A nanobody against an Lrp/AsnC family regulator

Target sequence: MLLNKSAMVMCGCITMKAYVQVSLDSAREKEVLEKLQSLPEVIDVHILFGEWDMIAKIDLPNPEELGSFVIDKIRSLPGVKLTSTMVIAK

Starting nanobody sequence: QVQLVESGGGLVQAGGSLRLSCAASGFTSDDKKMHWYRQAPGKEREWVAAIYWRSGRTHYADSVKGRFTISRDNAKNTVYLQMNSLKPEDTAVYYCNVRLIGDDPYSPAYWGQGTQVTVSS

This is the structural model for those sequences.
């Protein structure tokens, strides 16, 4: 048995992933990209071509925290115009 | 099977340095984001630094920028936190955390047990 008593897989410790599409109202893509990447809950980010400027993959404990995270940490960033959240079904 | 083992904590005087290690085993994918968090007594756990394993891109909390460096050793599946210019307010238990990027819509939270860092003034 390893000496590590890490917080391994536990009942009730499951987190959920979602995508958030982001549109910007200014030329701040690099700034917003770096800020999103720095957020611990954001596990992947891509710049897009089209109506949406960026897509972030986020990892959170439940749907309630998803909503407040998007409002408080993404929508609040300077330059962010709109967001659209998609919870992953499969 | 998945395990995270932190080590390298200890007692150090202000202005000193420590290097923390987080040895990760049992992960089958390089597509992960690894973090250091810390928790001081009576305070909420606080994010410190992150590294995207595949790209090597790093990010830091404002309170540690310029003093702490997160890095990785692919061969050892280990993440490091080099802590320089330590201050008494850096005193905390430091935790390693892994978030899988390419997994199913739901995944387990992976945390280590933590390693104590105490900075005396």
């Amino acid at each position: 048995m390893l000496l590590n008593k890490s917080a391994m897989v536990m009942c009730g410790c499951i987190t959920m992933k979602a995508y958030v599409q982001v549109s910007l109202d200014s030329a701040r893509e690099k700034e917003v990209l770096e800020k999103l990447q720095s957020l611990p809950e954001v596990i992947d980010v891509h710049i897009l071509f089209g109506e949406w400027d960026m897509i972030a993959k986020i990892d959170l404990p439940n749907p309630e925290e998803l909503g407040s995270f998007v409002i408080d940490k993404i929508r609040s960033l300077p330059g962010v115009k709109l967001t659209s959240t998609m919870v992953i079904a499969k | 099977q998945v395990q995270l083992v932190e080590s390298g904590g200890g007692l150090v005087q202000a202005g000193g340095s420590l290097r923390l290690s987080c040895a990760a085993s049992g992960f089958t994918s390089d597509d992960k984001k690894m973090h250091w968090y810390r928790q001081a007594p009576g305070k909420e756990r606080e994010w410190v630094a992150a590294i995207y394993w595949r790209s090597g891109r790093t990010h830091y909390a404002d309170s540690v920028k310029g003093r702490f460096t997160i890095s990785r050793d692919n061969a050892k599946n280990t993440v490091y936190l080099q802590m320089n210019s330590l201050k008494p307010e850096d005193t905390a238990v430091y935790y390693c955390n892994v978030r899988l990027i390419g997994d199913d819509p739901y995944s387990p939270a992976y945390w280590g047990q933590g390693t104590q860092v105490t900075v005396s003034s």

The target was an Lrp/AsnC family transcriptional regulator from the DPANN archaea, possibly just one domain of it. Every structure and binding effect here was computed, and none was measured. Residues are numbered sequentially along each chain, without an antibody numbering scheme.

In the starting model, the binder's CDR1 and CDR2 met the target's Q37 to I43, where a helix runs through a loop into a strand. CDR3 lay along the target's C13 to K17, pairing backbone with backbone, and also reached K57 and D59. Each trial was compared with the parent sequence, meaning the best design up to that point.

Trial 1. In the Y110R variant, the binder's predicted hold on the target was much weaker. The binder's Y110, in CDR3, had rested against the target's V9. With arginine there, no reliable binding pose emerged. A flexible, charged side chain was probably a poor substitute for an aromatic ring beside a nonpolar valine.

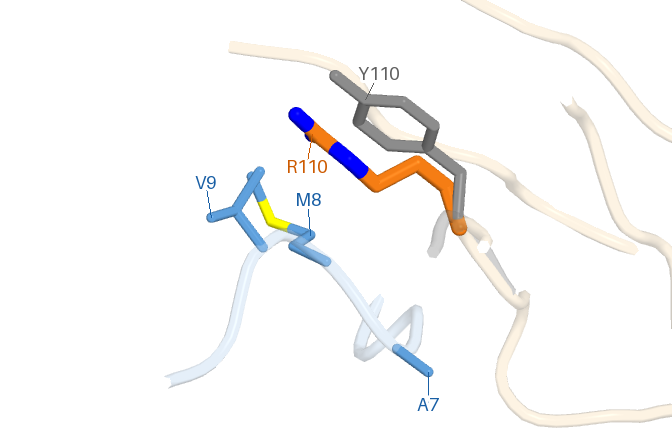
Y110R overlaid on the parent pose near target A7, M8 and V9, with the old side chain gray, the new one orange and target residues blue. The close-ups each come from a single predicted structure, whose polar contacts are dashed; a bond that most other predictions lack is treated as absent in the text.

Trial 2. With H59Q/R99I/D104Q/A109V, the binder was predicted to bind far less strongly. Its H59, in CDR2, had lain against the target's Q37 and S38. In CDR3, R99 had formed a salt bridge with the target's D59, while D104 and A109 had hydrogen-bonded through their backbones to the target's K17 and C13. The variant could not be placed with confidence. Losing the salt bridge was a plausible cause, though no mutation was tested alone.

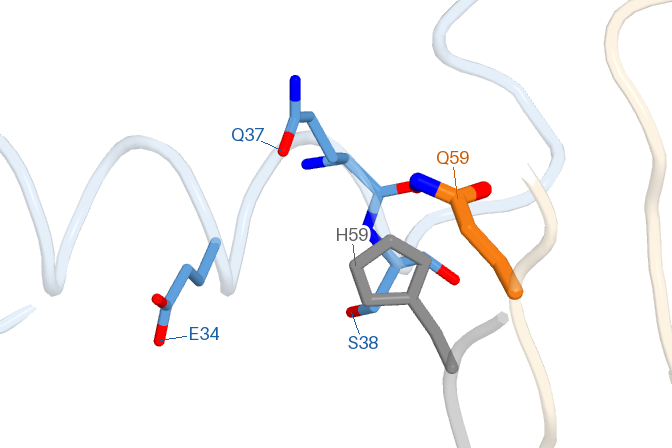
H59Q, shown with target E34, Q37 and S38.

Trial 3. Relative to the parent sequence, L100T/Y106E greatly weakened the modelled association, leaving no dependable pose. Within CDR3, L100 had only grazed the target's K17 and I43, whereas Y106 had packed against the target's I14 and M16. Putting a carboxylate on that greasy patch seemed the likelier problem, but the two effects could not be separated.

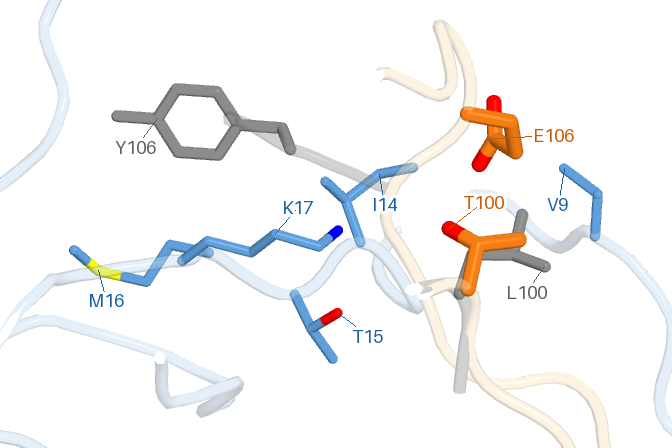
Y106E and L100T overlaid on the parent pose, with target V9 and I14 to K17.

Trial 4. Our calculations indicated that K33L strongly disfavored complex formation. The binder's K33, in CDR1, had hydrogen-bonded to the backbone of the target's Q37, L39 and V42, and had leaned on I43. Exposed carbonyls at the end of a helix make a natural nest for a lysine amine. Leucine cannot donate such bonds, which probably explains why no convincing complex formed.

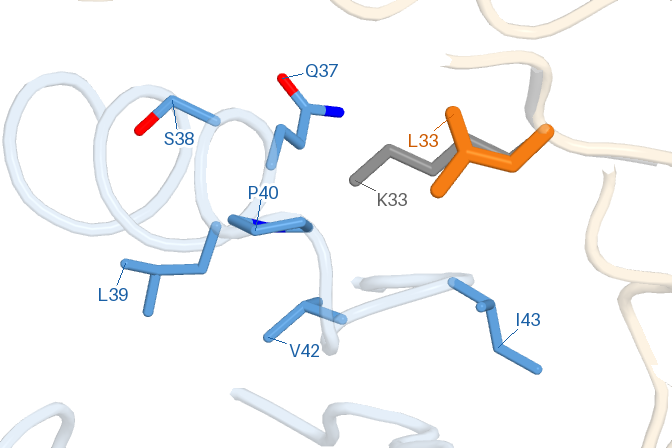
K33L overlaid on the parent pose, with target Q37 to P40, V42 and I43.

Trial 5. In the R99K/I101V/D104E/A109D variant, the computed hold on the target was stronger, and this became the parent sequence. The binder's K99 kept the salt bridge to the target's D59 and added packing against I43 and D59. V101 still touched the target's I43 and D44, and positions 101, 104 and 109 retained their backbone hydrogen bonds. D109 gained contact with the target's T15, although it sat near the like-charged D59. In the framework, Q113 picked up the target's M8. Extra packing may have outweighed the repulsion, but the gain belonged to the set as a whole.

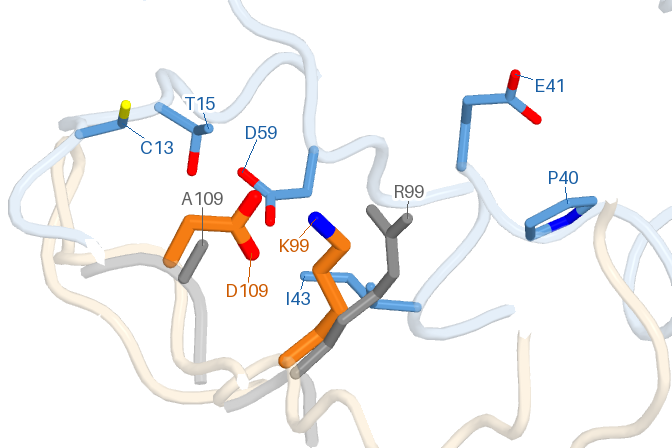
A109D and R99K, shown with target C13, T15, P40, E41, I43 and D59.

Trial 6. Carrying L100I/V101Y/S107T/Y110S, the binder was expected to bind less strongly, and it adopted a different pose. Its Y101 hydrogen-bonded to the backbone of the target's P40 and V42 and lay against I43 and D59, giving up valine's contacts with D44 and K57. Meanwhile, binder position 100 lost a backbone bond to the target's K17, position 107 lost its bonds to T15, and position 110 no longer touched M10. The tyrosine's new contacts apparently did not repay these losses along CDR3.

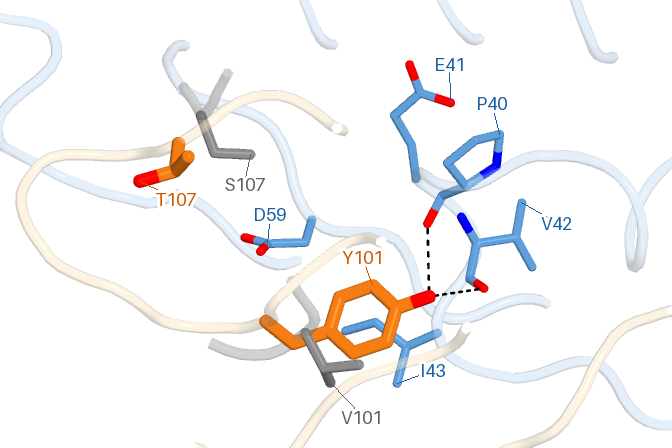
V101Y and S107T, with the parent binder overlaid on the new pose near target P40 to I43 and D59.

Trial 7. Compared with the parent sequence, V101R/G102S/P108R/D109G sharply weakened the predicted association, and no trustworthy pose was found. The binder's V101 and P108 had packed against the target's I43 and I14, respectively. G102 had made backbone bonds to the target's K17 and K57, and D109 had paired with C13. Arginines on nonpolar contacts may have been costly, as may the looser backbone left by removing a proline and adding a glycine beside it.

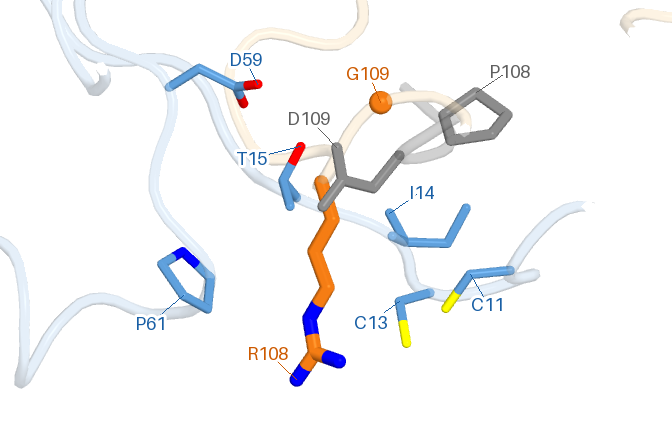
P108R and D109G overlaid on the parent pose, with target C11, C13 to T15, D59 and P61.

Trial 8. The calculations indicated that L100Q/G102N favored complex formation, and both mutations were carried forward. The binder's N102 kept the backbone bond to the target's K57 and now used its side chain to bond with K17, a suitable job for an amide oxygen. Q100 lost leucine's backbone bond to K17 and only brushed the target. Nearby, the binder's D103 gained a hydrogen bond to the target's Y19, and D109 was no longer close to the target's D59, suggesting that the loop had settled more comfortably.

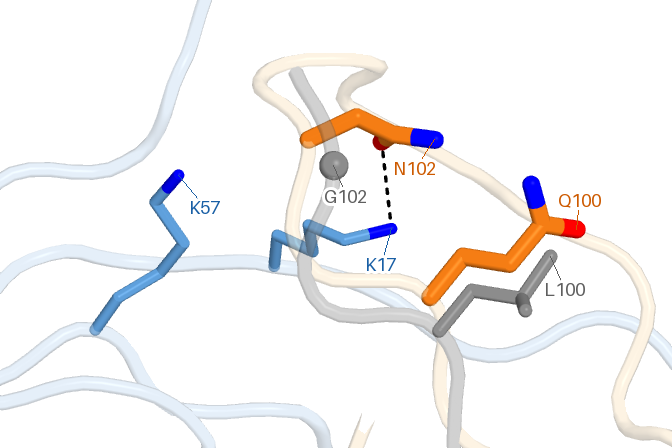
G102N and L100Q, shown with target K17 and K57.

Trial 9. In the Q100L variant, the predicted hold was essentially unchanged, so the parent sequence kept its glutamine. Either residue merely skimmed the target's K17 and I43. Because this reversion left N102 in place, it pointed to G102N as the source of the previous gain.

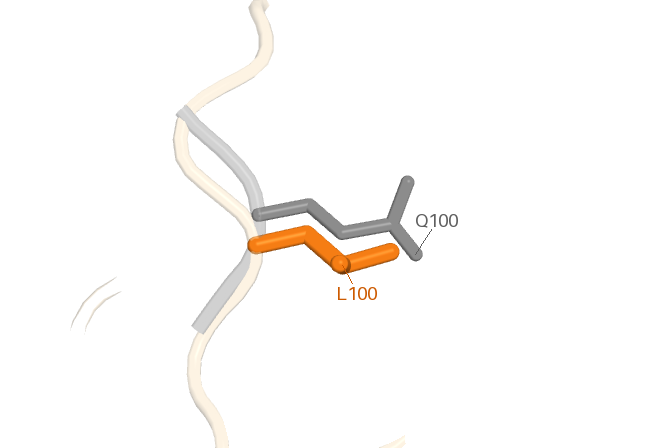
Q100L, with no target residue near enough to draw.

Trial 10. Mutated to Y52L/D103V/P105W/D109I, the binder was predicted to bind much less strongly, with no credible pose. Its Y52, in CDR2, had hydrogen-bonded to the backbone of the target's Q37 and V42, and D103 had bonded to the target's Y19 and formed a salt bridge with K57. Leucine and valine could supply none of this. The binder's P105 and D109, which paired with the target's K17 and C13, also became bulkier, so several causes were possible.

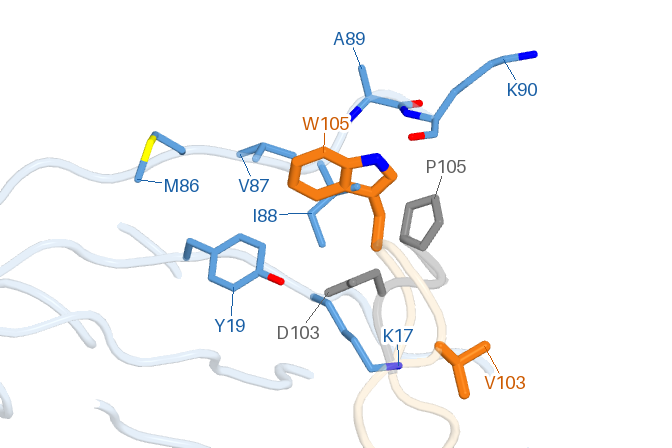
P105W and D103V overlaid on the parent pose, with target K17, Y19 and M86 to K90.

Trial 11. Relative to the parent sequence, H35Y strengthened the modelled association, and it was retained. Histidine at this CDR1 position had simply rested on the target's P40. Tyrosine kept that contact and added a hydrogen bond to the P40 backbone, presumably through the longer reach of its hydroxyl. In the binder's CDR2, R57 and H59 also gained hydrogen bonds to the target's Q37 and E34, respectively.

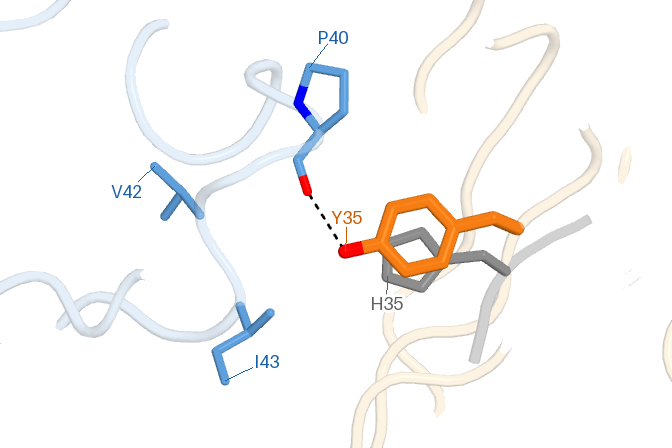
H35Y, shown with target P40, V42 and I43.

Trial 12. Our calculations indicated that R54S was roughly neutral toward complex formation, and it was not adopted. Neither side chain at this CDR2 position made lasting contact with the target, so there was probably little to gain or lose.

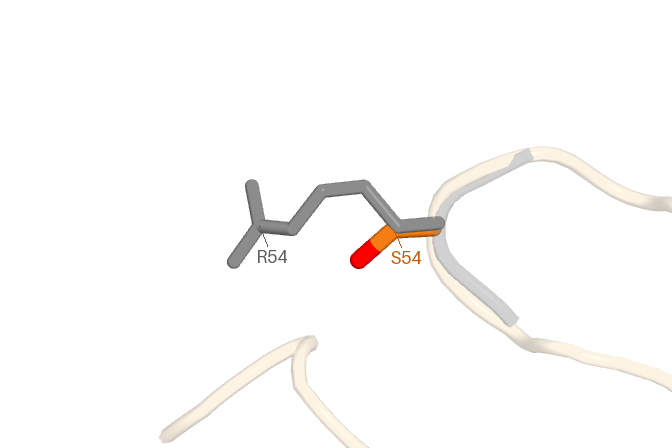
R54S, with no target residue within drawing range.

Trial 13. In the S107W variant, the computed hold on the target was weaker. The binder's S107, in CDR3, had paired with the backbone of the target's T15 while its hydroxyl bonded to K17. Tryptophan preserved the pairing but lost the bond to K17, and its large ring found no compensating contact.

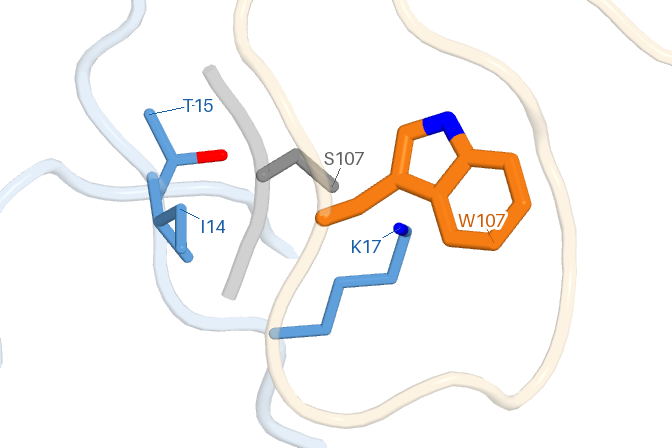
S107W, shown with target I14, T15 and K17.

Trial 14. With S107I, the binder was predicted to bind less strongly. Isoleucine lost both the K17 bond and the T15 pairing, making only glancing contact with the target's C13 to T15. Elsewhere, the binder's K99, V101 and Y106 gained polar contacts, but Y52 and V101 came off the target's I43, and H59 lost its bond to E34. Taken with the tryptophan result, this suggested that position 107 suited a small, polar residue.

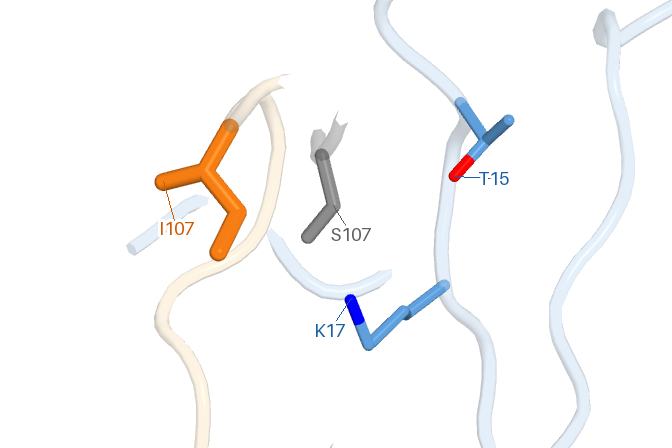
S107I, shown with target T15 and K17.

Trial 15. Against the parent sequence, Y35I/E104H/P105Y/P108L severely weakened the predicted association, and no reliable pose remained. Isoleucine could not reproduce the hydrogen bond from the binder's Y35 to the target's P40. E104 and P105 had bonded to the target's K17 through their backbones, with P105 also against I88, while P108 had lightly touched C13 and I14. Replacing both prolines may have cost CDR3 its shape, although the individual effects were unresolved.

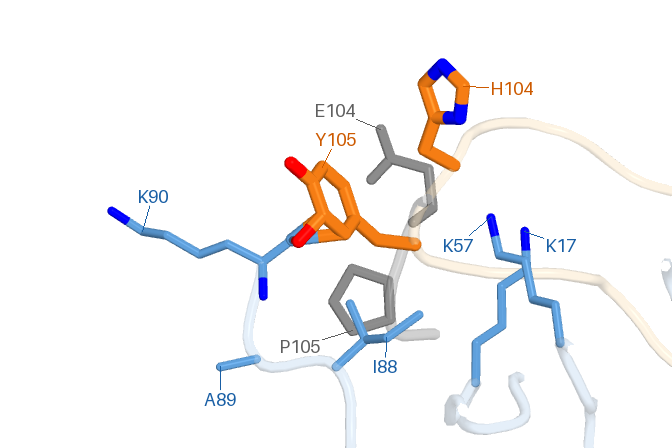
P105Y and E104H, shown with target K17, K57 and I88 to K90.

Trial 16. The calculations indicated that Y35D/D103R/P105V/S107N strongly disfavored complex formation, and the binder's placement was uncertain. Aspartate removed the ring lying on the target's P40, and arginine put a positive charge where D103 had paired with the target's K57. The binder's P105 and S107, which held the target's K17 and T15, changed too. Any of these could have contributed.

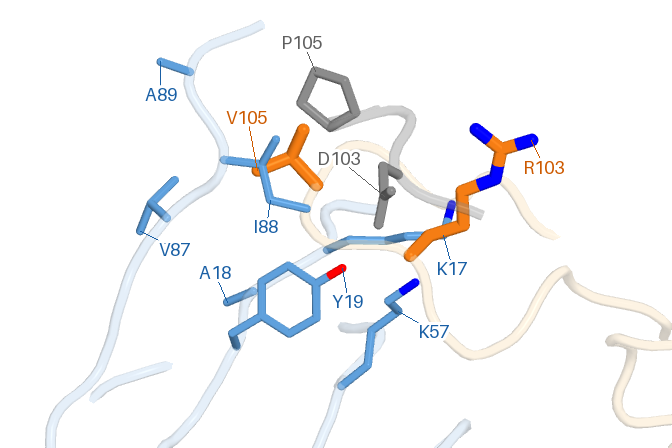
P105V and D103R overlaid on the parent pose, with target K17 to Y19, K57 and V87 to A89.

The best design overall came from trial 11 and carried H35Y/R99K/L100Q/I101V/G102N/D104E/A109D. It was predicted to bind far better than the starting nanobody, with a confidently modelled interface.

Final sequence: QVQLVESGGGLVQAGGSLRLSCAASGFTSDDKKMYWYRQAPGKEREWVAAIYWRSGRTHYADSVKGRFTISRDNAKNTVYLQMNSLKPEDTAVYYCNVKQVNDEPYSPDYWGQGTQVTVSS

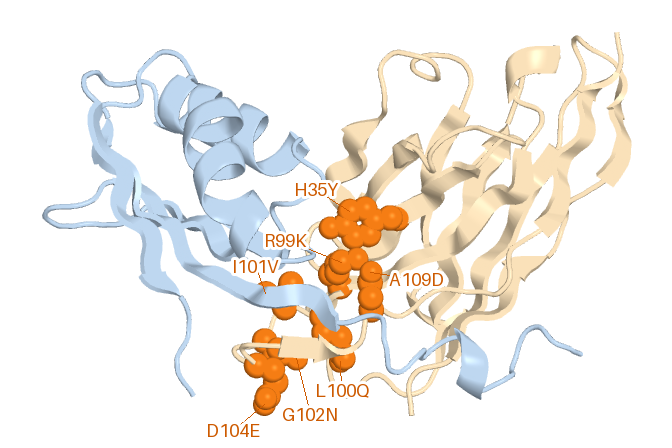
The final complex, with the target pale blue, the binder pale orange and side chains that differ from the start as orange spheres.

What did this target want from a binder? Around the target's Q37 to I43, the predictions favored side chains that donate hydrogen bonds to exposed backbone: the binder's K33 and Y35, each tested alone, alongside Y52. Along the target's C13 to K17, they favored backbone pairing through binder positions 105, 107 and 109, with a small serine at 107 and an asparagine at 102 reaching K17. Less directly, they supported an acidic residue at binder position 103 facing the target's K57 and Y19, a lysine at 99 near D59, a compact hydrophobe at 101 on I43, and an aromatic ring at 106 on I14 and M16.

Binder positions 54 and 100 each tolerated the single swap tried there. The predictions argued against leucine at 33, large hydrophobes at 107 and arginine at 110 and, from combined mutations only, against replacing the CDR3 prolines or placing charges on the target's nonpolar patches.